# Redesigning a minibinder against a Coprococcus XRE family transcriptional regulator

The surface to cover on this Coprococcus XRE family transcriptional regulator is mostly helical: a leucine- and valine-rich patch, a hydrophobic stretch around a tryptophan, and loops offering backbone hydrogen bonds, all mixed with charged side chains. The binder is a 94-residue helical miniprotein.

Target sequence: MNSVIIGQRIKDARKSMNLTQKELGYLIYADGKYISRLENGGSLPSLKRLVLLSRVLNRTCDYFIWDIDVMEEDVTPREEIVIRDEQERKLLQLWREIC

Starting binder: SSEEEELAEVMEELKEFLELAYDWAKRLREKDPELARRHARGALRFLLFWLKQNGYYHLYPPLIELLREMKARVDASSSSSRRSRRRARRRSHQ

This is the structural model for those sequences.
Amino acid sequence: MNSVIIGQRIKDARKSMNLTQKELGYLIYADGKYISRLENGGSLPSLKRLVLLSRVLNRTCDYFIWDIDVMEEDVTPREEIVIRDEQERKLLQLWREIC
Amino acid sequence: SSEEEELAEVMEELKEFLELAYDWAKRLREKDPELARRHARGALRFLLFWLKQNGYYHLYPPLIELLREMKARVDASSSSSRRSRRRARRRSHQ
Repeated sequence: MNSVIIGQRIKDARKSMNLTQKELGYLIYADGKYISRLENGGSLPSLKRLVLLSRVLNRTCDYFIWDIDVMEEDVTPREEIVIRDEQERKLLQLWREIC
Repeated sequence: SSEEEELAEVMEELKEFLELAYDWAKRLREKDPELARRHARGALRFLLFWLKQNGYYHLYPPLIELLREMKARVDASSSSSRRSRRRARRRSHQ
């Protein structure tokens, strides 16, 4: 299960830095119960919390998911989303440049 | 409707994530461009995974297009990696 794999990687990185679950929770503005749930695969980190974990654990976001099979191009959108916000369009263009 | 409100909340979370991860990747790029690209690609791959796990994968076609562009770049570069893996497998059978 992919959430279990991600949780194990969080746990490994935390232990390599000699942090308790409580200490890591504090550093990402959460608590030890939240960290325990993530590490046991009970939930995925929120998008914001993933960035914080990456920074605190000094690991790229790729570290958590590098070998996870993300289904490519086989998903048919149920509903088309139209980008109407100029800020969103500019943000996606910036991502194209850095990638 | 509550569906429209949920969609708006998801879009705001996507926007915040993309801004935060981009800012981190940009800072990394000044020191290590390869690490910055890996971080950026990993962040987008996680976002795709997150959208799929929460049932929102169909909500953001421009993101999917960006991921296809990144995959094409990786596939173009992986021909040399494929040669290296082929050599390693041949040795393991000896």

Every structure and binding outcome here is computed rather than measured. Each candidate is built on and compared with the working design, the best so far, and only improvements carry forward. Target residues are labelled as such; all others belong to the binder.

## Lys52 to Phe, Pro61 to Trp

Lys52 grazes target Val70 and Met71, while Pro61 has no stable contact. Following these changes, the target is predicted to be bound as well as by the starting design. Trp61 reaches target Pro77 and Phe52 only brushes target Val70, so extra aromatic bulk apparently buys little.

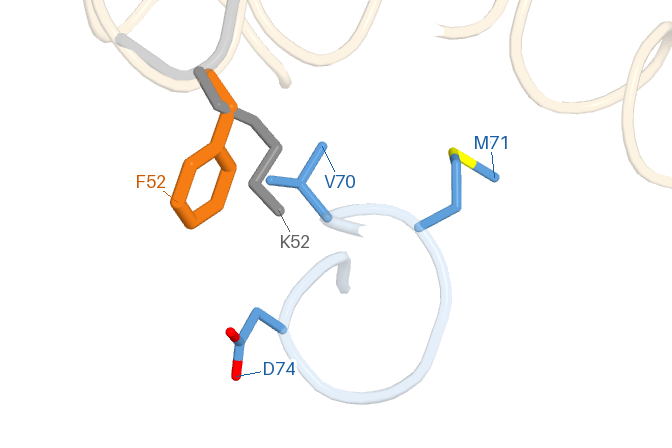
Lys52 to Phe is shown near target Val70, Met71 and Asp74, with the old side chain gray, the new one orange and target residues blue. Dashes in these pictures mark polar contacts in a single prediction; the description keeps to bonds found in a majority of the models.

## Leu44 to Lys, Leu66 to Val

Leu44 rests on target Trp95, and Leu66 on target Arg96. This pair seems binding-neutral in the model. The binder shifts: Lys44 still meets target Trp95, and Val66 finds target Ile83 and Leu92. Ala21, Tyr22 and Ala40 lose their packing on the tryptophan, perhaps cancelling any gain.

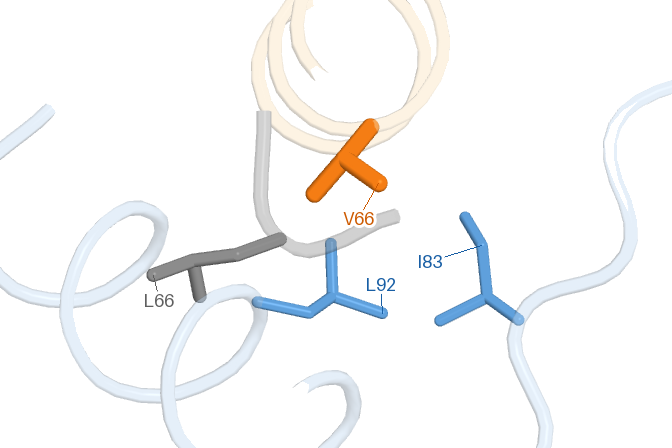
Leu66 to Val is shown near target Ile83 and Leu92, with the old binder overlaid on the new pose.

## Leu18 to Tyr, Glu69 to Leu

Leu18 lies against target Leu91 and Trp95, and Glu69 forms a salt bridge with target Arg96. With both replaced, modelled binding holds steady. In a shifted pose, Tyr18 meets target Leu94 and Leu69 meets target Ile81, which looks like an even trade.

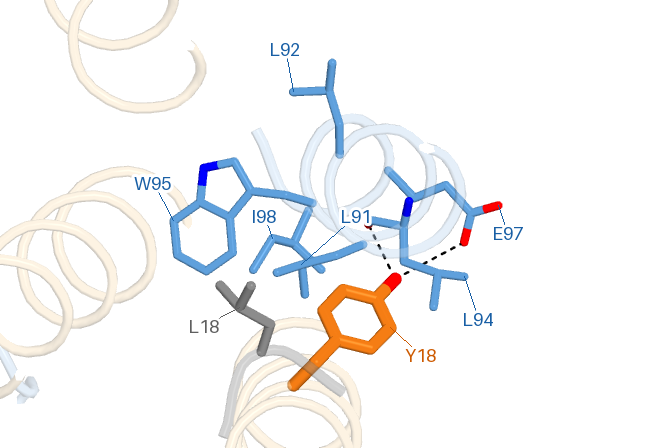
Leu18 to Tyr is shown near target Leu91, Leu94 and Trp95.

## Lys52 to Arg, Arg82 to Ser

Lys52 skims target Val70 and Met71; Arg82, in helix 3, has no lasting partner. This variant seems, by prediction, to bind about as strongly as the working design. Arg52 leans on target Glu73 without forming a salt bridge, and Ser82 stays unengaged.

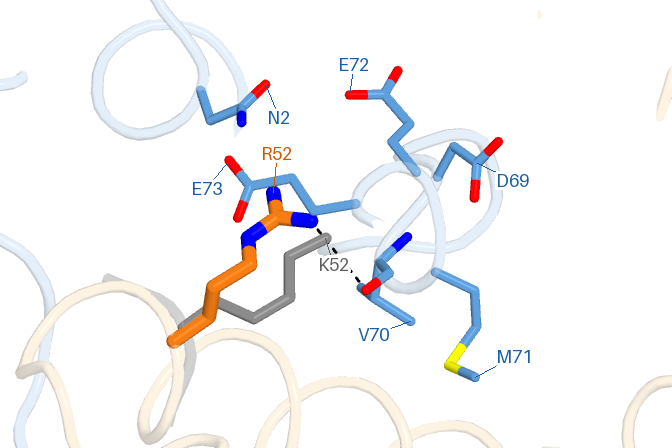
Lys52 to Arg is shown near target Val70, Met71 and Glu73.

## Phe49 to His, Pro61 to Ile

Phe49 sits among target Asn2, Ile6, Leu44 and Val70, while Pro61 is unengaged. The predicted complex is likely no different in strength from the working design's. His49 keeps target Asn2 and Leu44, and Ile61 adds no contact. The contacts don't explain why the lost packing is tolerated.

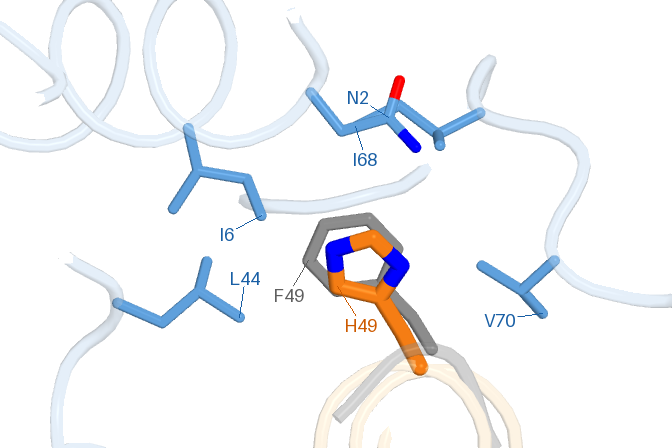
Phe49 to His is shown near target Asn2, Ile6, Leu44 and Val70.

## Phe46 to Tyr, Leu48 to Ile

In helix 2, Phe46 nestles against target Leu47, Leu50 and Ile65, and Leu48 against target Val70. Following these changes, the target is predicted to be bound better, so this becomes the working design.

Tyr46 keeps the ring's packing and adds a hydrogen bond to the backbone of target Pro45, as its hydroxyl allows. The pose shifts, Ile48 meets target Glu88 and Leu92, and salt bridges join Arg41 to target Asp62 and Lys52 to target Glu88. These polar links plausibly help, but neither change can take sole credit.

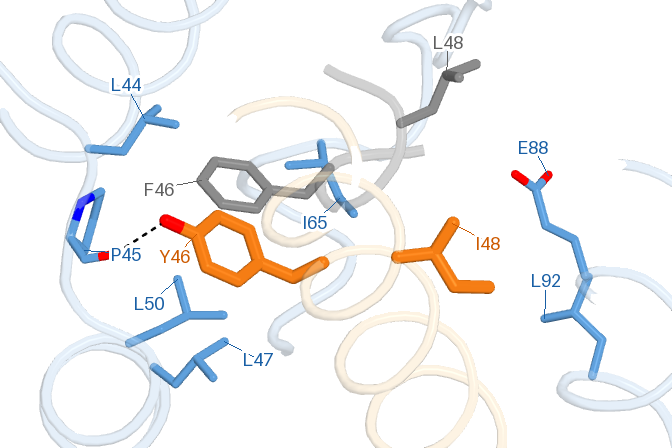
Phe46 to Tyr and Leu48 to Ile are shown near target Pro45, Leu47, Leu50, Ile65, Glu88 and Leu92.

## Ala25 to Phe, Leu44 to Met

Ala25 has no stable contact, while Leu44 now touches target Leu91, Leu92 and Trp95. The pair looks neutral for computed binding. The binder moves, with Phe25 covering target Trp95 and Ile98 while Met44 only grazes the tryptophan. Packing seems to be relocated with no net gain.

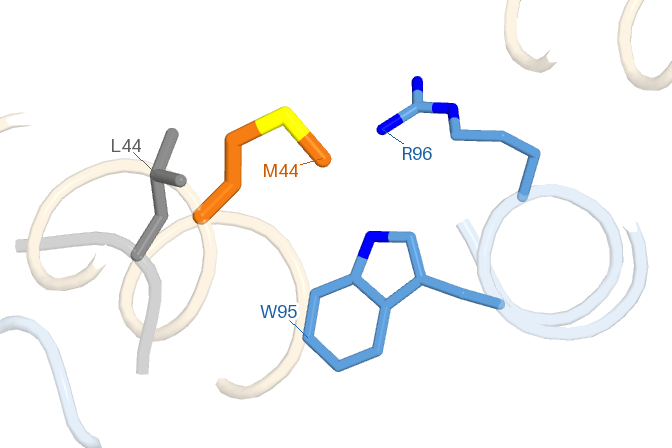
Leu44 to Met is shown near target Trp95 and Arg96, with the old binder overlaid on the new pose.

## Trp24 to Asp, Tyr57 to Glu

Trp24 lies against target Arg55; Tyr57 hydrogen-bonds to target Glu72 and touches target Arg84. Binding rises, per the model, and both changes carry forward. Asp24 forms a salt bridge with target Arg55, while Glu57 has no steady partner. Charge pairing is the likeliest explanation, though Asp24 is not tested alone.

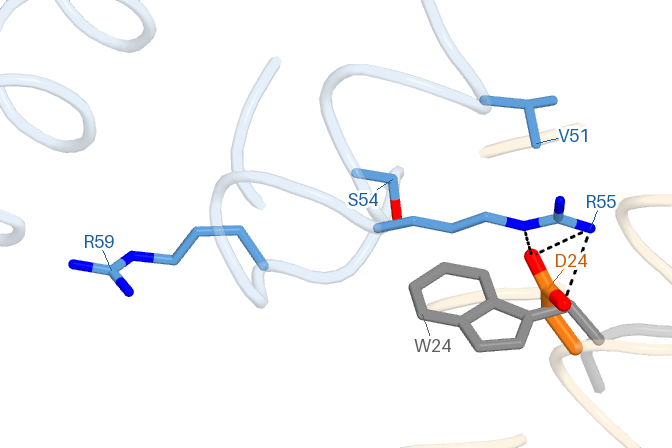
Trp24 to Asp is shown near target Val51, Ser54, Arg55 and Arg59.

## Leu18 to Trp, Tyr46 to Leu

Leu18 touches target Trp95, and Tyr46 combines hydrophobic packing with its bond to target Pro45. It seems from the prediction that this variant binds far less strongly than the working design.

Trp18 still meets target Trp95. Leu46 contacts target Leu50, Cys61 and Ile65 but gives up target Leu47 and the hydrogen bond, and the Arg41 salt bridge disappears. Losing the ring and hydroxyl is a plausible cause, although the bulk of Trp18 may contribute.

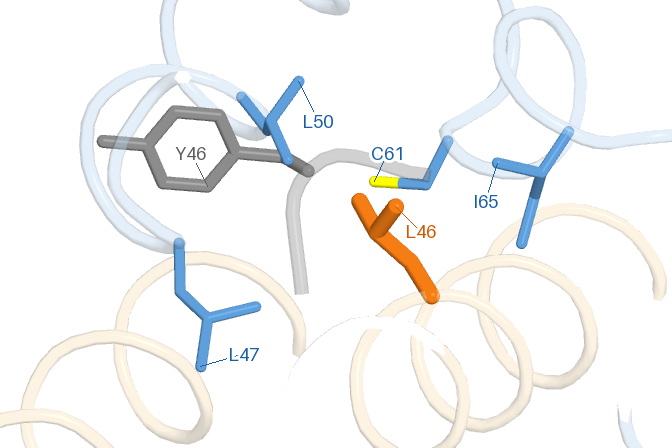
Tyr46 to Leu is shown near target Leu47, Leu50, Cys61 and Ile65, with the old binder overlaid on the new pose.

## Pro61 to Asn, Lys71 to Leu

Pro61 now touches target Gln87, and Lys71 lies along target Glu97 and Ile98, pairing with the glutamate. The modelled complex is likely no tighter or looser than before. After a shift, Asn61 hydrogen-bonds to the backbone of target Thr76 and Leu71 meets target Met71, suggesting helix 3 has comparable alternative placements.

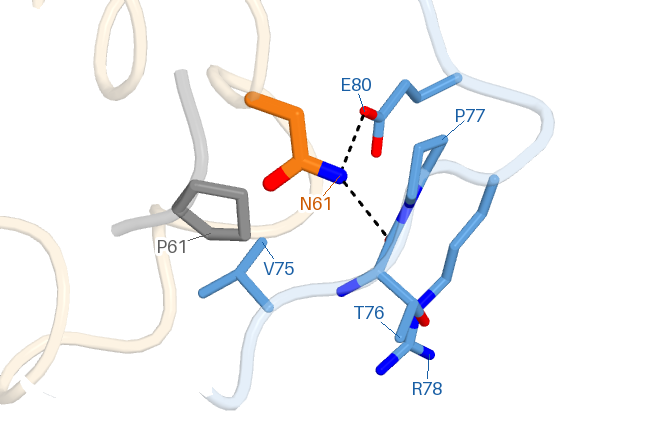
Pro61 to Asn is shown near target Val75, Thr76 and Pro77, with the old binder overlaid on the new pose.

## Phe17 to Gly, Leu44 to Met

Phe17 covers target Leu47, Leu50 and Val51, and Leu44 covers target Leu91, Leu92 and Trp95. Following these changes, the target is expected to be bound better, and both join the working design.

Gly17 makes only glancing contact, and Met44 keeps target Leu92 and Trp95. Meanwhile Leu18 gains target Leu47, and Leu20 gains target Leu52 plus a backbone hydrogen bond to target Arg55. Glycine usually destabilizes helices, but removing the ring may let helix 1 settle closer. Met44 also appears in an earlier neutral pair, whose different context prevents assigning credit.

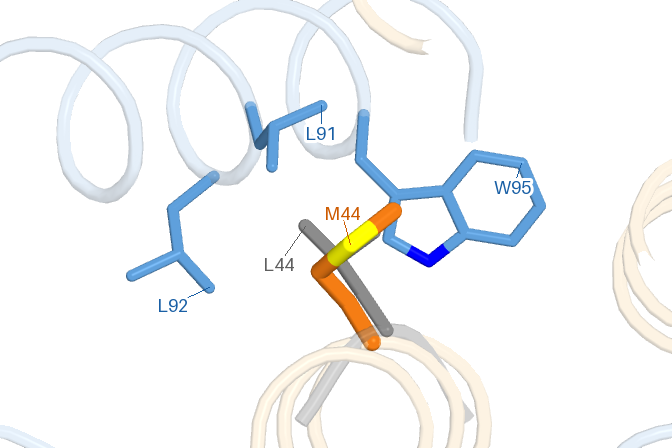
Leu44 to Met is shown near target Leu91, Leu92 and Trp95.

## Leu14 to Ile, Gln53 to Ala

Leu14 brushes target Leu47, and Gln53 rests on target Leu44. These changes seem binding-neutral in the prediction. Ile14 and Ala53 only graze those same partners, while Glu13 gains a hydrogen bond to target Ser46. Both changed positions appear peripheral.

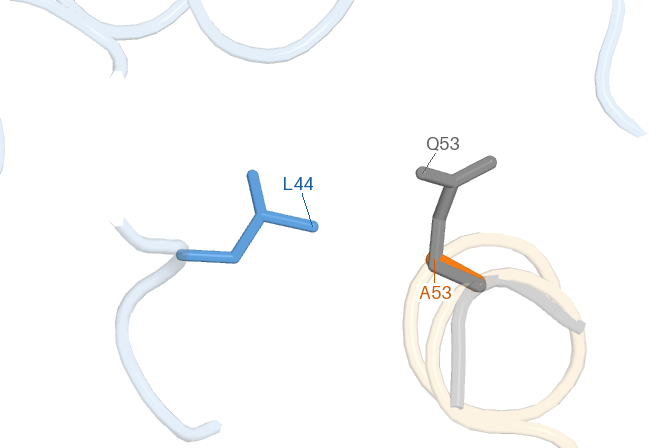
Gln53 to Ala is shown beside target Leu44.

## Leu20 to Phe, Met44 to Ile

Leu20 contacts target Val51, Leu52 and Arg55, and Met44 contacts target Leu92 and Trp95. Computed binding holds steady. The replacements keep all these partners, and Phe20 adds target Lys48, so both sites seem to accept other hydrophobic shapes.

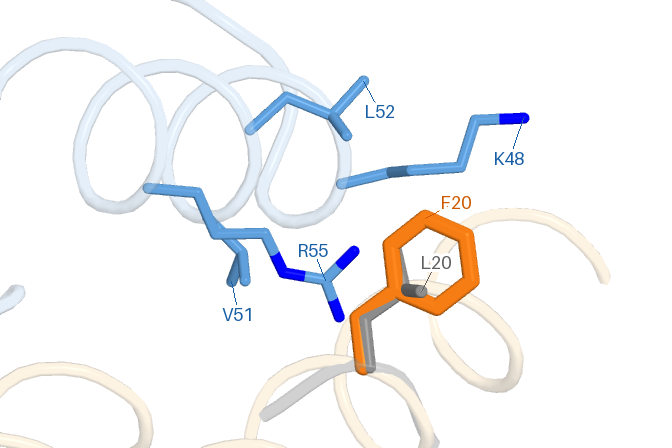
Leu20 to Phe is shown near target Lys48, Val51, Leu52 and Arg55.

## Arg41 to Pro, Val74 to Lys

Arg41 now only skims target Trp95, as Val74 does target Ile98. This variant appears in the model to bind less strongly than the working design. Pro41 still skims the tryptophan, while Lys74 lies on target Ile98 and hydrogen-bonds to the backbone of target Glu97. Contacts don't explain the loss; proline, lacking a backbone NH, may disturb helix 2.

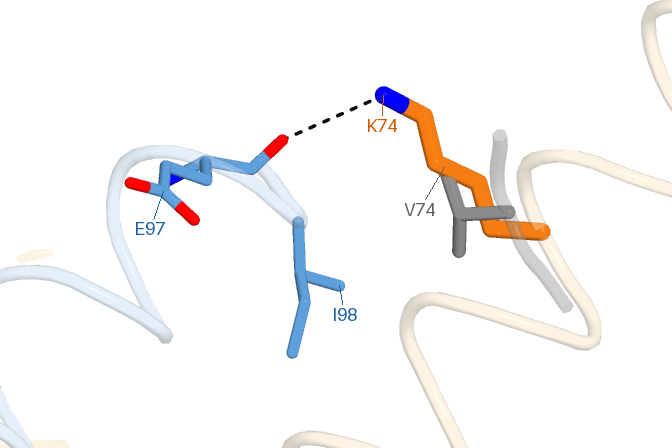
Val74 to Lys is shown near target Glu97 and Ile98.

## Arg45 to Met, Tyr60 to Asn

Arg45 hydrogen-bonds to the backbone of target Ile65 and Ile68. Tyr60 lies across target Gln87, Glu88 and Leu91, hydrogen-bonding to the glutamate. The predicted complex is likely far looser than the working design's.

The pose shifts. Met45 touches target Ile65 and Val70 but cannot donate arginine's hydrogen bonds, and Asn60 scarcely reaches target Val82 and Glu88. Either change, or both, may remove an anchor.

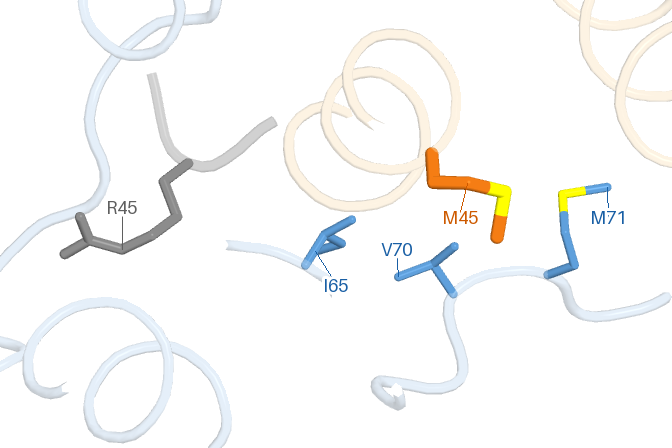
Arg45 to Met is shown near target Ile65, Val70 and Met71, with the old binder overlaid on the new pose.

## Leu20 to Asp, His39 to Thr

Leu20 sits on target Val51, Leu52 and Arg55. His39 touches target Thr60 and Cys61, hydrogen-bonding to the latter's backbone. Following these changes, predicted binding is worse. Asp20 gains a salt bridge with target Lys48 but loses packing, and Thr39 keeps only target Thr60. The new charge pair apparently cannot repay those losses.

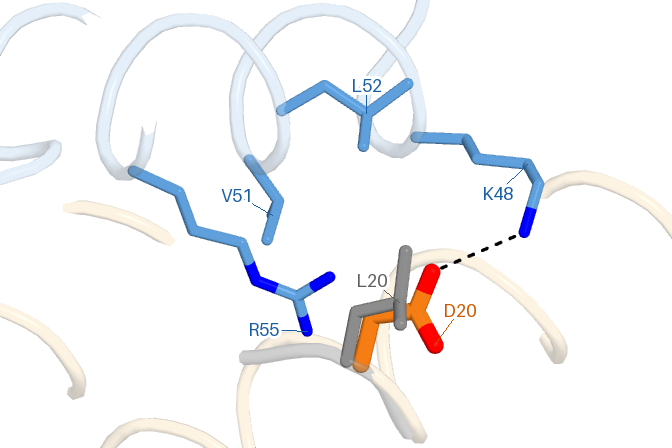
Leu20 to Asp is shown near target Lys48, Val51, Leu52 and Arg55.

## Asp24 to Pro, Ala40 to Ser

Asp24 pairs with target Arg55, and Ala40 tucks against target Trp95 and Cys99. This candidate seems to hurt modelled binding. Ser40 keeps alanine's contacts, but Pro24 only grazes target Arg55, which pairs with Asp23 instead. His39 also loses target Cys61. That loss, or proline straining helix 1, could be responsible.

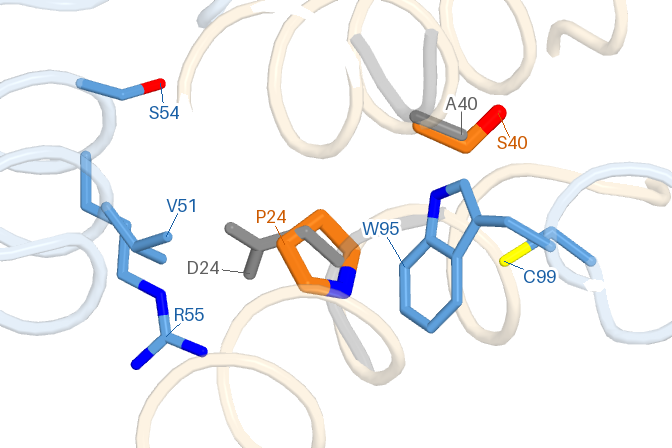
Ala40 to Ser and Asp24 to Pro are shown near target Arg55, Trp95 and Cys99.

## What this target wants from a binder

The best design overall carries Phe17 to Gly, Trp24 to Asp, Leu44 to Met, Phe46 to Tyr, Leu48 to Ile and Tyr57 to Glu. It is predicted to bind far better than the start, with a confidently modelled interface.

Final binder: SSEEEELAEVMEELKEGLELAYDDAKRLREKDPELARRHARGAMRYLIFWLKQNGYEHLYPPLIELLREMKARVDASSSSSRRSRRRARRRSHQ

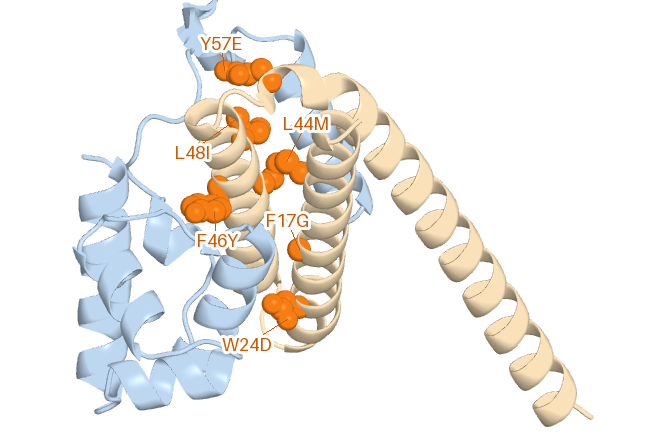
The whole final complex is shown with the target pale blue, the binder pale orange and side chains that differ from the start as orange spheres.

Because the changes come in pairs, preferences at single positions are inferences. The predictions favor side chains that hydrogen-bond to the target's backbone: Tyr46 to target Pro45, Arg45 to target Ile65 and Ile68, and His39 to target Cys61. They also favor keeping Tyr60 against target Glu88 and Leu91, and placing an acid at binder position 24, opposite target Arg55.

For packing, they favor a hydrophobic residue at binder position 20, over target Val51 and Leu52, while Leu18, Ala40, Met44 and Leu67 surround target Trp95. Binder position 44 is permissive, and position 17 needs no large side chain.

The predictions argue against proline at helical binder positions 24 and 41, against trading the packing at position 20 for a charge, and against stripping the hydrogen-bonding groups from positions 39, 45 and 46 or the ring from position 60.